Nanobody variants against a glutathione S-transferase N-terminal domain protein

The target is the glutathione S-transferase N-terminal domain-containing protein from Candidatus Kaiserbacteria bacterium.

Target sequence: MSMLTLYYKPSCPFCHRVLQMAENLKVELTLKDVSEDEKAHAELIEKGGMDQVPYLVDDEKNIDMYESGDIIEYIRDNYANKDAESTTKARVHVGGSVCESCEG

Starting nanobody, numbered sequentially along the chain: ELQLVESGGGLVQAGGSLTVSCAASGRISGIDWMGWSRQAPGKERELVAVIFSDGGLHYADTVKGRFTISRDNAKNTLYLQMNSLKPEDTAMYYCAAGQTDATELLYWGQGTQVTVSG

In silico complex, binder last:
Amino acid sequence: MSMLTLYYKPSCPFCHRVLQMAENLKVELTLKDVSEDEKAHAELIEKGGMDQVPYLVDDEKNIDMYESGDIIEYIRDNYANKDAESTTKARVHVGGSVCESCEG
Amino acid sequence: ELQLVESGGGLVQAGGSLTVSCAASGRISGIDWMGWSRQAPGKERELVAVIFSDGGLHYADTVKGRFTISRDNAKNTLYLQMNSLKPEDTAMYYCAAGQTDATELLYWGQGTQVTVSG
Repeated sequence: MSMLTLYYKPSCPFCHRVLQMAENLKVELTLKDVSEDEKAHAELIEKGGMDQVPYLVDDEKNIDMYESGDIIEYIRDNYANKDAESTTKARVHVGGSVCESCEG
Repeated sequence: ELQLVESGGGLVQAGGSLTVSCAASGRISGIDWMGWSRQAPGKERELVAVIFSDGGLHYADTVKGRFTISRDNAKNTLYLQMNSLKPEDTAMYYCAAGQTDATELLYWGQGTQVTVSG
């Protein structure tokens, strides 16, 4: 089960950019289609605060974000597992979520 | 304020080719993507192909290898070249454009009918 959840719509062009990148990098995402799943739609608004997709939640690192470009960069930097580097290499920042994830 | 007008639809035999066009006029600044959707009778509208402002492309799996999206920035015109057409491609084809994924600011054309007879 992936700890990365992507809230998306099939009609959303930027959502498909994220999906294609994750597929290319072989990163597994849990997908929630907010256009057909009212519970997922409510979760999107409660967690993110806006009715906007794509929206990523990383439950392992306790991070969430909007914006397809930022989501793609985040996935590439943290989960592109070509060299088995899933942890922050030299990026330890205050704020809790990244530092809380550094031990994994 | 952005206006999208599709053209080029028509009747074509299975295995044939057809190009549809979308002329964009009006306010174009801030448009981050343009694309094509289609709707067959009794079905939901589906995304077919997209070109992003940075040149990135997306195609639905059902059309990969057969359809090509392109854009002429000098004419503000979007094209969809459709090859190896199948009866399943029969649909109203809509041009669409939008700004950012933060806002659902979508512009749609009125559509152009493509009919593929076998």

All structures and effects described here are computed predictions, and none has been confirmed by experiment.

1. What does Asp54Asn, in the binder's CDR2 loop, do to the starting design? Prediction: The mutant ranks worse. The swap removes a negative charge with little change in size, but neither version is placed reliably on the target, so no contact explains the result.

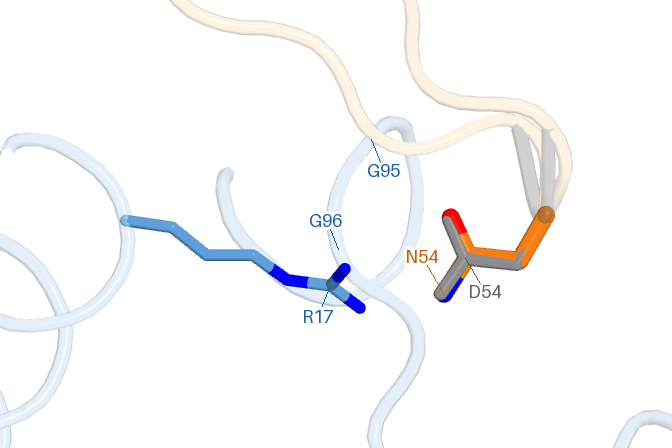
Asp54Asn overlaid in the mutant's pose, with the old side chain gray, the new one orange, and target Arg17, Gly95 and Gly96 blue. Only one of the repeated predictions is pictured each time, with dashes for its possible hydrogen bonds; the text follows the consensus of the predictions, so the two can differ.

2. How does the starting design respond to Phe52Asp, also in CDR2? Prediction: Computed binding goes down. An aromatic ring gives way to a small acid, though the binding mode is too uncertain, before and after, to say what is lost.

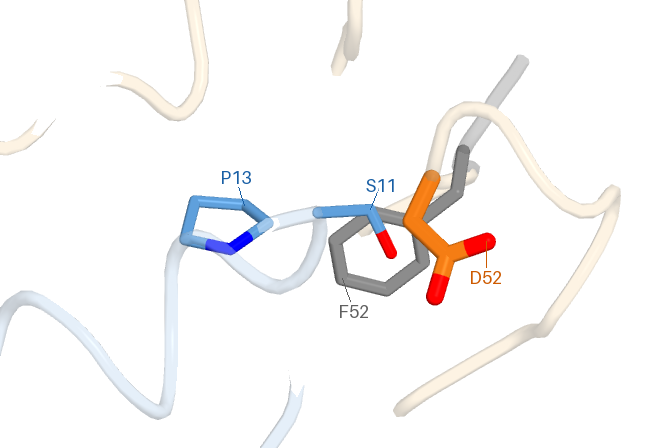
Phe52Asp overlaid in the mutant's pose, near target Ser11 and Pro13.

3. What if Trp33Leu in CDR1 comes with Phe52Glu and His58Asn in CDR2? Prediction: The calculation disfavors the trio. Three rings disappear at once, and with neither design convincingly docked, the cause stays open.

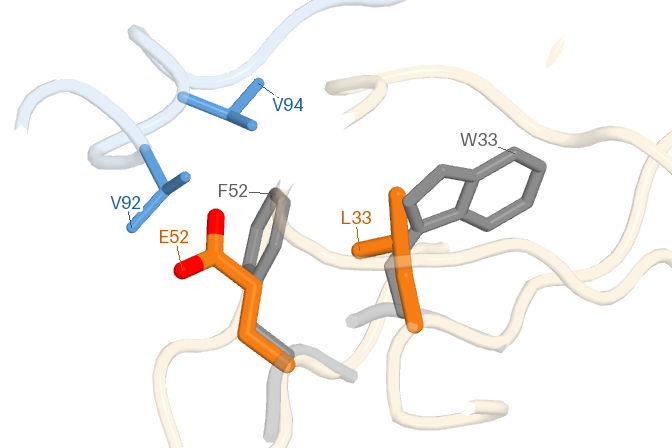
Phe52Glu and Trp33Leu overlaid in the mutant's pose, near target Val92 and Val94.

4. How does Thr103Ala in CDR3 fare? Prediction: It ranks better and becomes the working design. The binder now takes a credible position on the target, yet Ala103 makes no consistent contact. The effect may be indirect, perhaps through the shape of the loop.

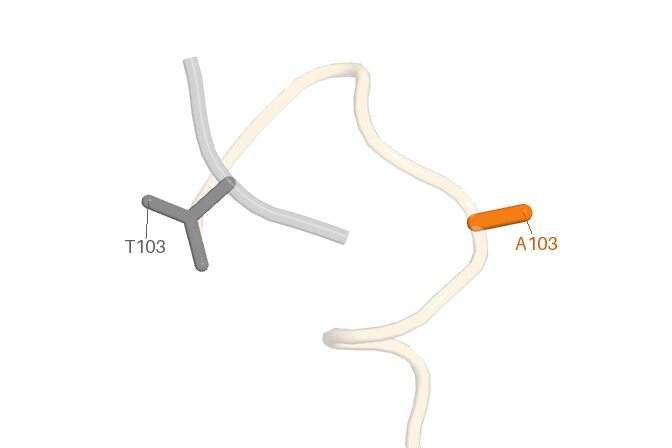
Thr103Ala overlaid in the mutant's pose, with no target residue close enough to draw.

5. What follows from combining Phe52Met, Ser53Ala and Asp54Gly in CDR2? Prediction: Computed binding drops sharply. In the working design, Phe52 rests against target Phe14 and Arg17, Ser53 grazes that arginine, and Asp54 forms a salt bridge with it. The mutant cannot be placed reliably. Losing both ring and charge is a plausible cause, but the swaps are not tested separately.

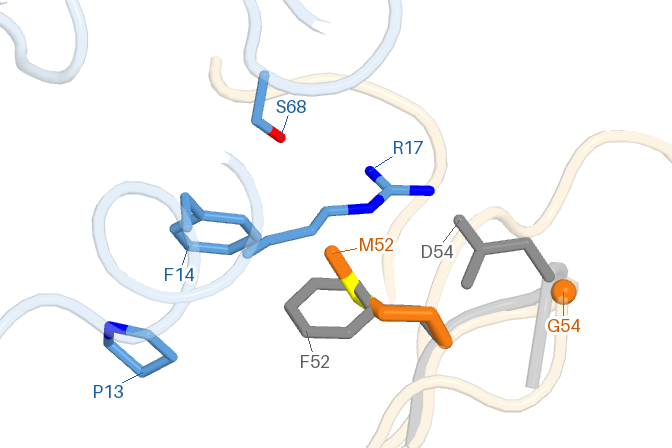
Phe52Met and Asp54Gly laid onto the earlier pose, with target Pro13, Phe14, Arg17 and Ser68.

6. Where does His58Trp in CDR2 rank? Prediction: It ranks better and joins the working design. His58 lies against target Pro13 and His16 and hydrogen bonds to the latter. Trp58 keeps both packing partners without that bond, while the binder shifts and its Thr100 loses contact with target Glu67. The broader ring may cover the proline and histidine well enough to outweigh these losses.

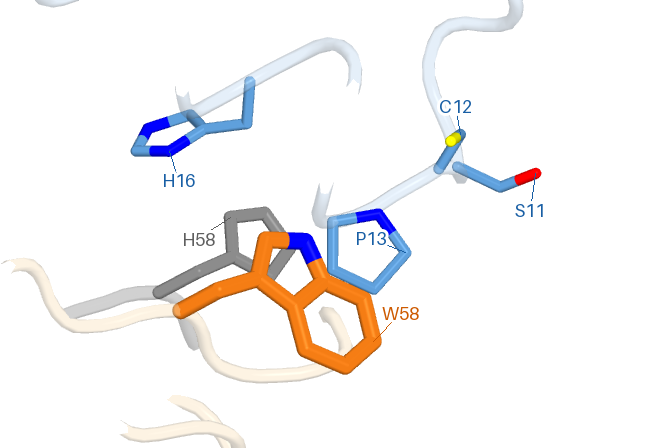
His58Trp beside target Ser11, Cys12, Pro13 and His16.

7. What does Phe52Asp do with Trp58 and Ala103 in place? Prediction: The mutant ranks far worse. Phe52 sits against target Pro13, Phe14 and Arg17, whereas the aspartate version has no dependable binding mode. This patch seems to need a broad nonpolar face, which an acid cannot supply even with an arginine nearby.

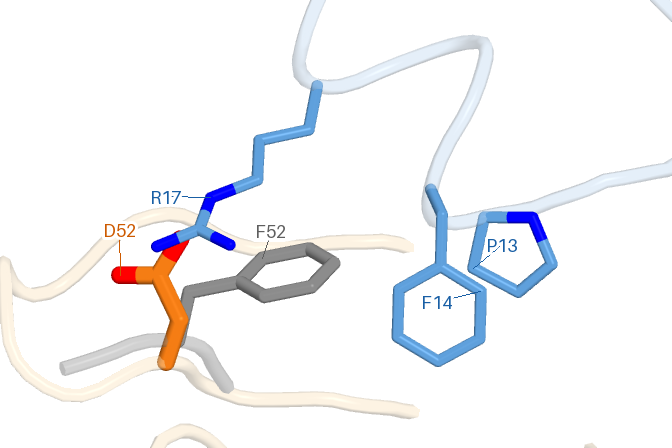
Phe52Asp laid onto the earlier pose, with target Pro13, Phe14 and Arg17.

8. What is the effect of Asp54Pro? Prediction: Computed binding goes down. The salt bridge to target Arg17 disappears, and proline makes no lasting contact in its place. The missing charge pair is the simplest explanation, though proline may also constrain the loop.

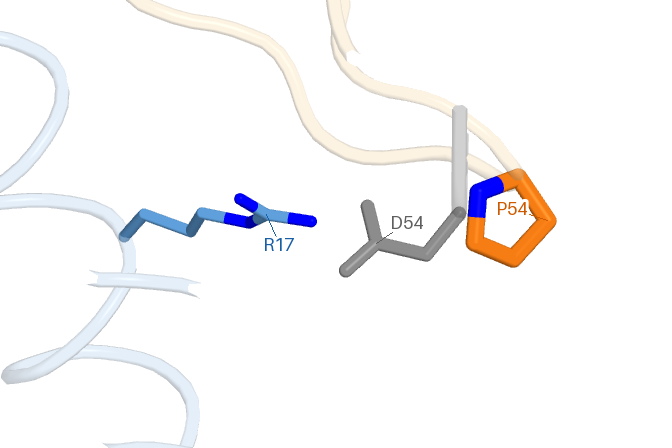
Asp54Pro beside target Arg17.

9. How does the calculation treat Asp101Lys in CDR3? Prediction: The swap is strongly disfavored. Asp101 nestles against target Phe14, Glu67 and Ser68, with a backbone hydrogen bond to Glu67 and hydrogen bonds to both the backbone and side chain of Ser68. Glu67 carries the same charge, so lysine might look attractive, yet the mutant's placement becomes uncertain. Accepting hydrogen bonds from Ser68 probably matters more than relieving repulsion.

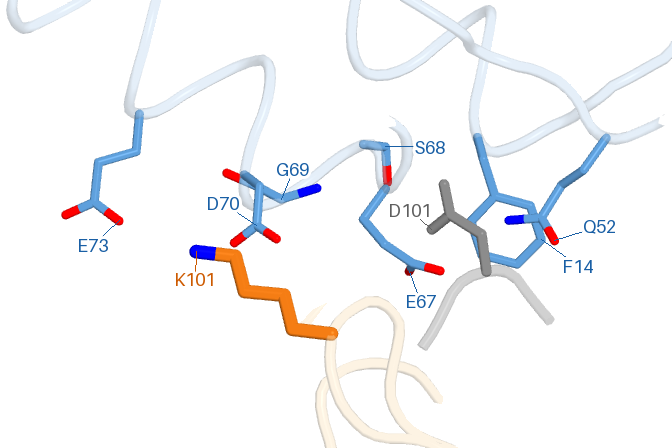
Asp101Lys laid onto the earlier pose, with target residues including Phe14, Glu67 and Ser68.

10. What about Asp101Ser? Prediction: It ranks far worse. The aspartate's network with target Glu67 and Ser68 gives way to a poorly defined complex. Serine can hydrogen bond, but one short hydroxyl apparently cannot replace a carboxylate's two oxygens.

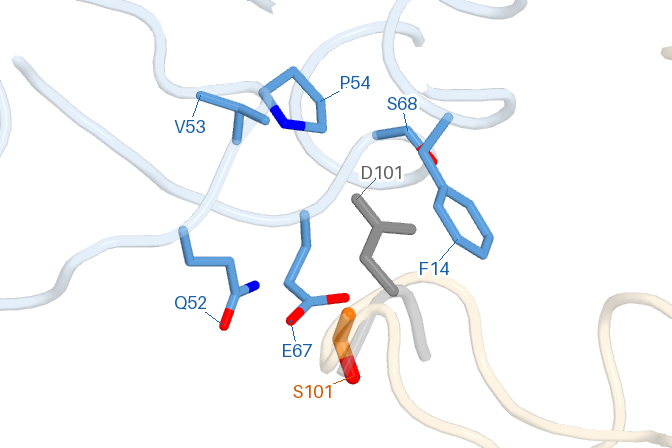
Asp101Ser laid onto the earlier pose, with target residues including Phe14, Glu67 and Ser68.

11. How does Asp54Trp compare with the working design? Prediction: Computed binding falls steeply. Tryptophan leans on target Arg17 in place of the salt bridge, and the binder moves, bringing its Leu47 against target Pro13. The added packing seems a poor trade for the charge pair, and the bulky ring may force the move.

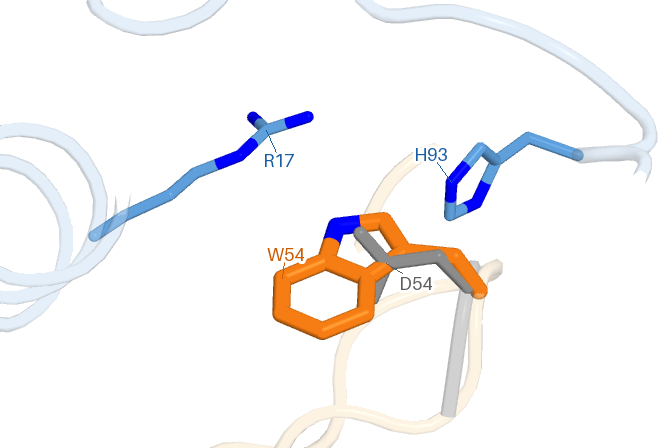
Asp54Trp overlaid in the mutant's pose, with target Arg17 and His93.

12. What happens with Asp54Leu? Prediction: The mutant ranks worse. Leucine gives up the salt bridge to target Arg17 and only brushes target Cys102. Binder Thr100 regains its contact with target Glu67, but that apparently does not make up for the lost charge.

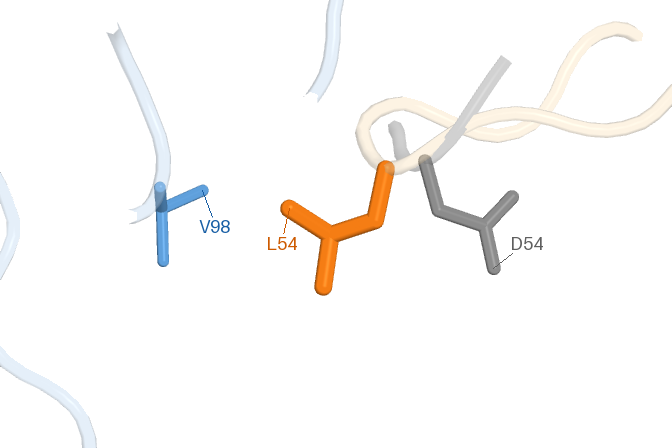
Asp54Leu overlaid in the mutant's pose, near target Val98.

13. Does Ser53Gln move the ranking? Prediction: It stays about level, and the working design keeps serine. Ser53 only skims target Arg17 and glutamine finds no regular partner, suggesting that this side chain contributes little.

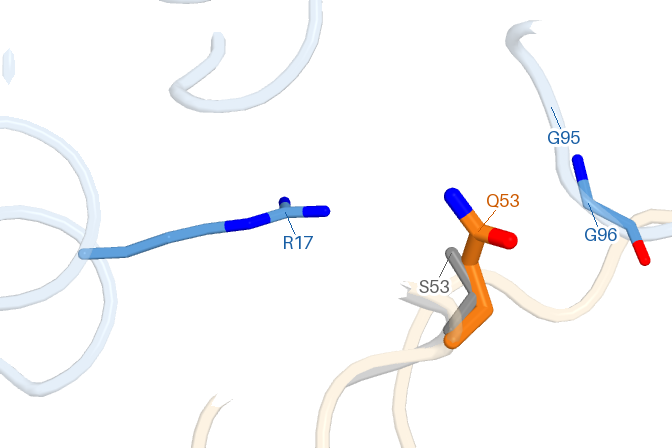
Ser53Gln overlaid in the mutant's pose, with target Arg17, Gly95 and Gly96.

14. What comes of pairing Leu57Phe in CDR2 with Asp101Thr? Prediction: The calculation strongly disfavors the pair. Beforehand, Leu57 hardly reaches target His16, while Asp101 bonds to target Glu67 and Ser68; afterward, the docking is unreliable. The other swaps at 101 make threonine the likelier cause, though a role for Phe57 cannot be excluded.

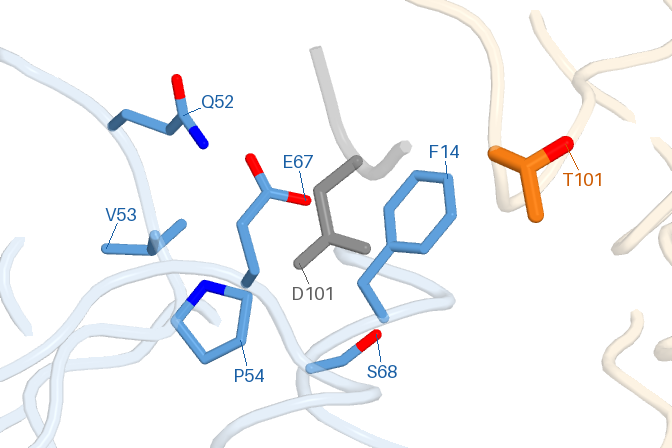
Asp101Thr laid onto the earlier pose, with target residues including Phe14, Glu67 and Ser68.

15. Which way does Asp101Arg take computed binding? Prediction: It goes far down. Arginine could in principle pair with target Glu67, but no trustworthy arrangement emerges. Like lysine, it is long and positive, and probably cannot reproduce the aspartate's hydrogen bonds to target Ser68.

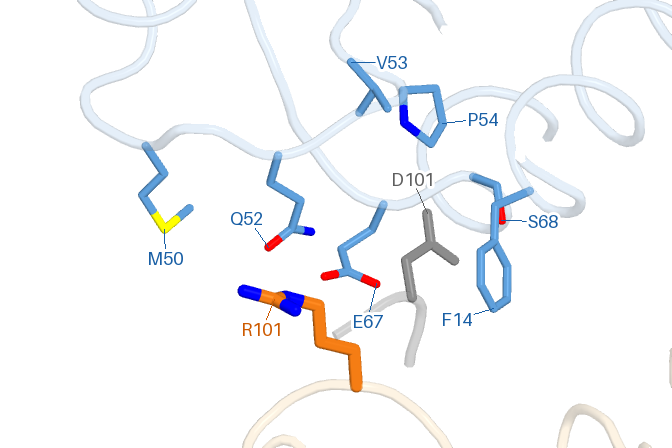
Asp101Arg laid onto the earlier pose, with target residues including Phe14, Glu67 and Ser68.

16. How do Asp54Tyr and the CDR3 swaps Ala102Leu and Leu105Gly fare together? Prediction: They rank worse. Tyr54 trades the salt bridge for packing against target Arg17. Leu102 grazes target Phe14 and Gln52 where alanine grazes Gln52 and Glu67, and binder position 105 has no steady partner either way. The binder shifts, adding contacts from Thr100 to target Glu67 and from Asp101 to target Pro54. The lost bridge may explain the decline, but it is not isolated here.

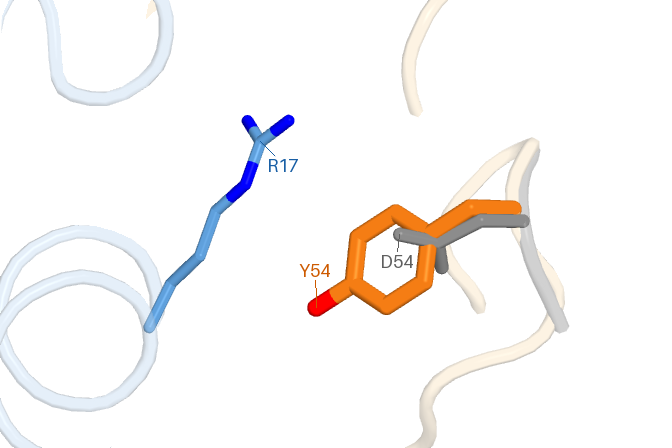
Asp54Tyr overlaid in the mutant's pose, beside target Arg17.

17. What do Gln99Lys, Ala102Arg and Ala103Val do together in CDR3? Prediction: Computed binding goes up, and all three enter the working design. Val103 packs against target Phe14, which alanine does not consistently reach. Arg102 keeps the faint contacts with target Gln52 and Glu67 and adds one with Met50, while binder position 99 remains unengaged. Valine's nonpolar contact may help, as may positive charge near Glu67, but no single swap can be credited.

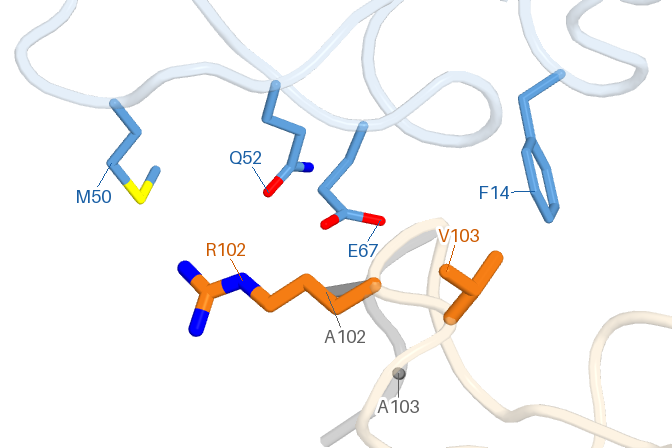
Ala102Arg and Ala103Val with target Phe14, Met50, Gln52 and Glu67.

18. What is the result of Lys99Leu with Leu106Ala, both in CDR3? Prediction: The calculation favors the pair, and both are kept. The binder shifts, but neither position holds a contact with the target before or after, so contacts do not explain the gain.

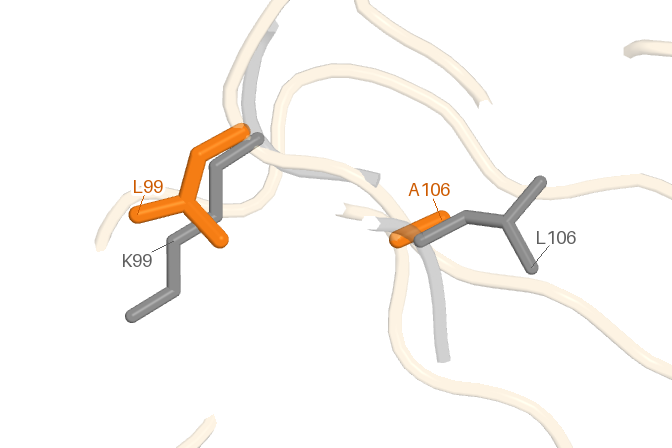
Lys99Leu and Leu106Ala, with no target residue close enough to draw.

Mutant 18 is the best design overall. It ranks far better than the start and has a confidently predicted interface, with the net swaps His58Trp, Gln99Leu, Ala102Arg, Thr103Val and Leu106Ala.

Final sequence: ELQLVESGGGLVQAGGSLTVSCAASGRISGIDWMGWSRQAPGKERELVAVIFSDGGLWYADTVKGRFTISRDNAKNTLYLQMNSLKPEDTAMYYCAAGLTDRVELAYWGQGTQVTVSG

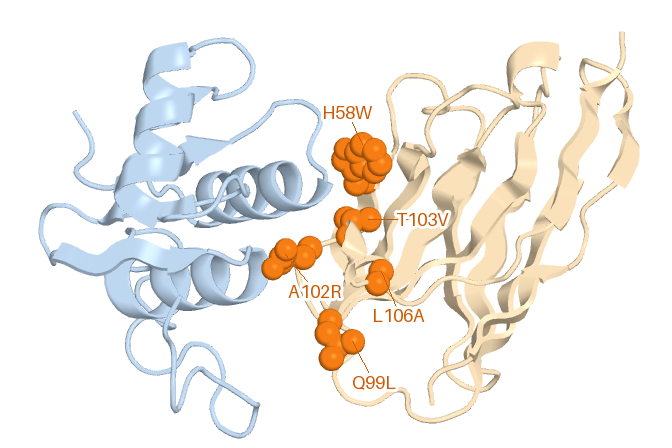
The whole final complex, with the target pale blue, the binder pale orange and the side chains that differ from the start as orange spheres.

What does this target want from a binder? The predictions favor aromatic and other nonpolar side chains over the target helix bearing Pro13, Phe14, His16 and Arg17. Binder Phe52 spans Pro13, Phe14 and Arg17, and binder Trp58 covers Pro13 and His16. Around them, the binder's Val50 meets target Pro13, and its Trp33 and Val103 meet target Phe14.

The predictions also favor well-placed acids. Binder Asp32 and Asp54 form salt bridges with target Arg17, and binder Asp101 hydrogen bonds to target Glu67 and Ser68, with its neighbor Thr100 resting on Glu67. Binder Leu99 and Ala106 are favored as a pair, for reasons the contacts do not reveal.

The swaps to avoid, by the same calculations, are an acid at binder position 52, an uncharged residue at 54 even when it adds packing, and a basic or small hydroxyl side chain at 101, where aspartate is preferred despite the like charge beside it.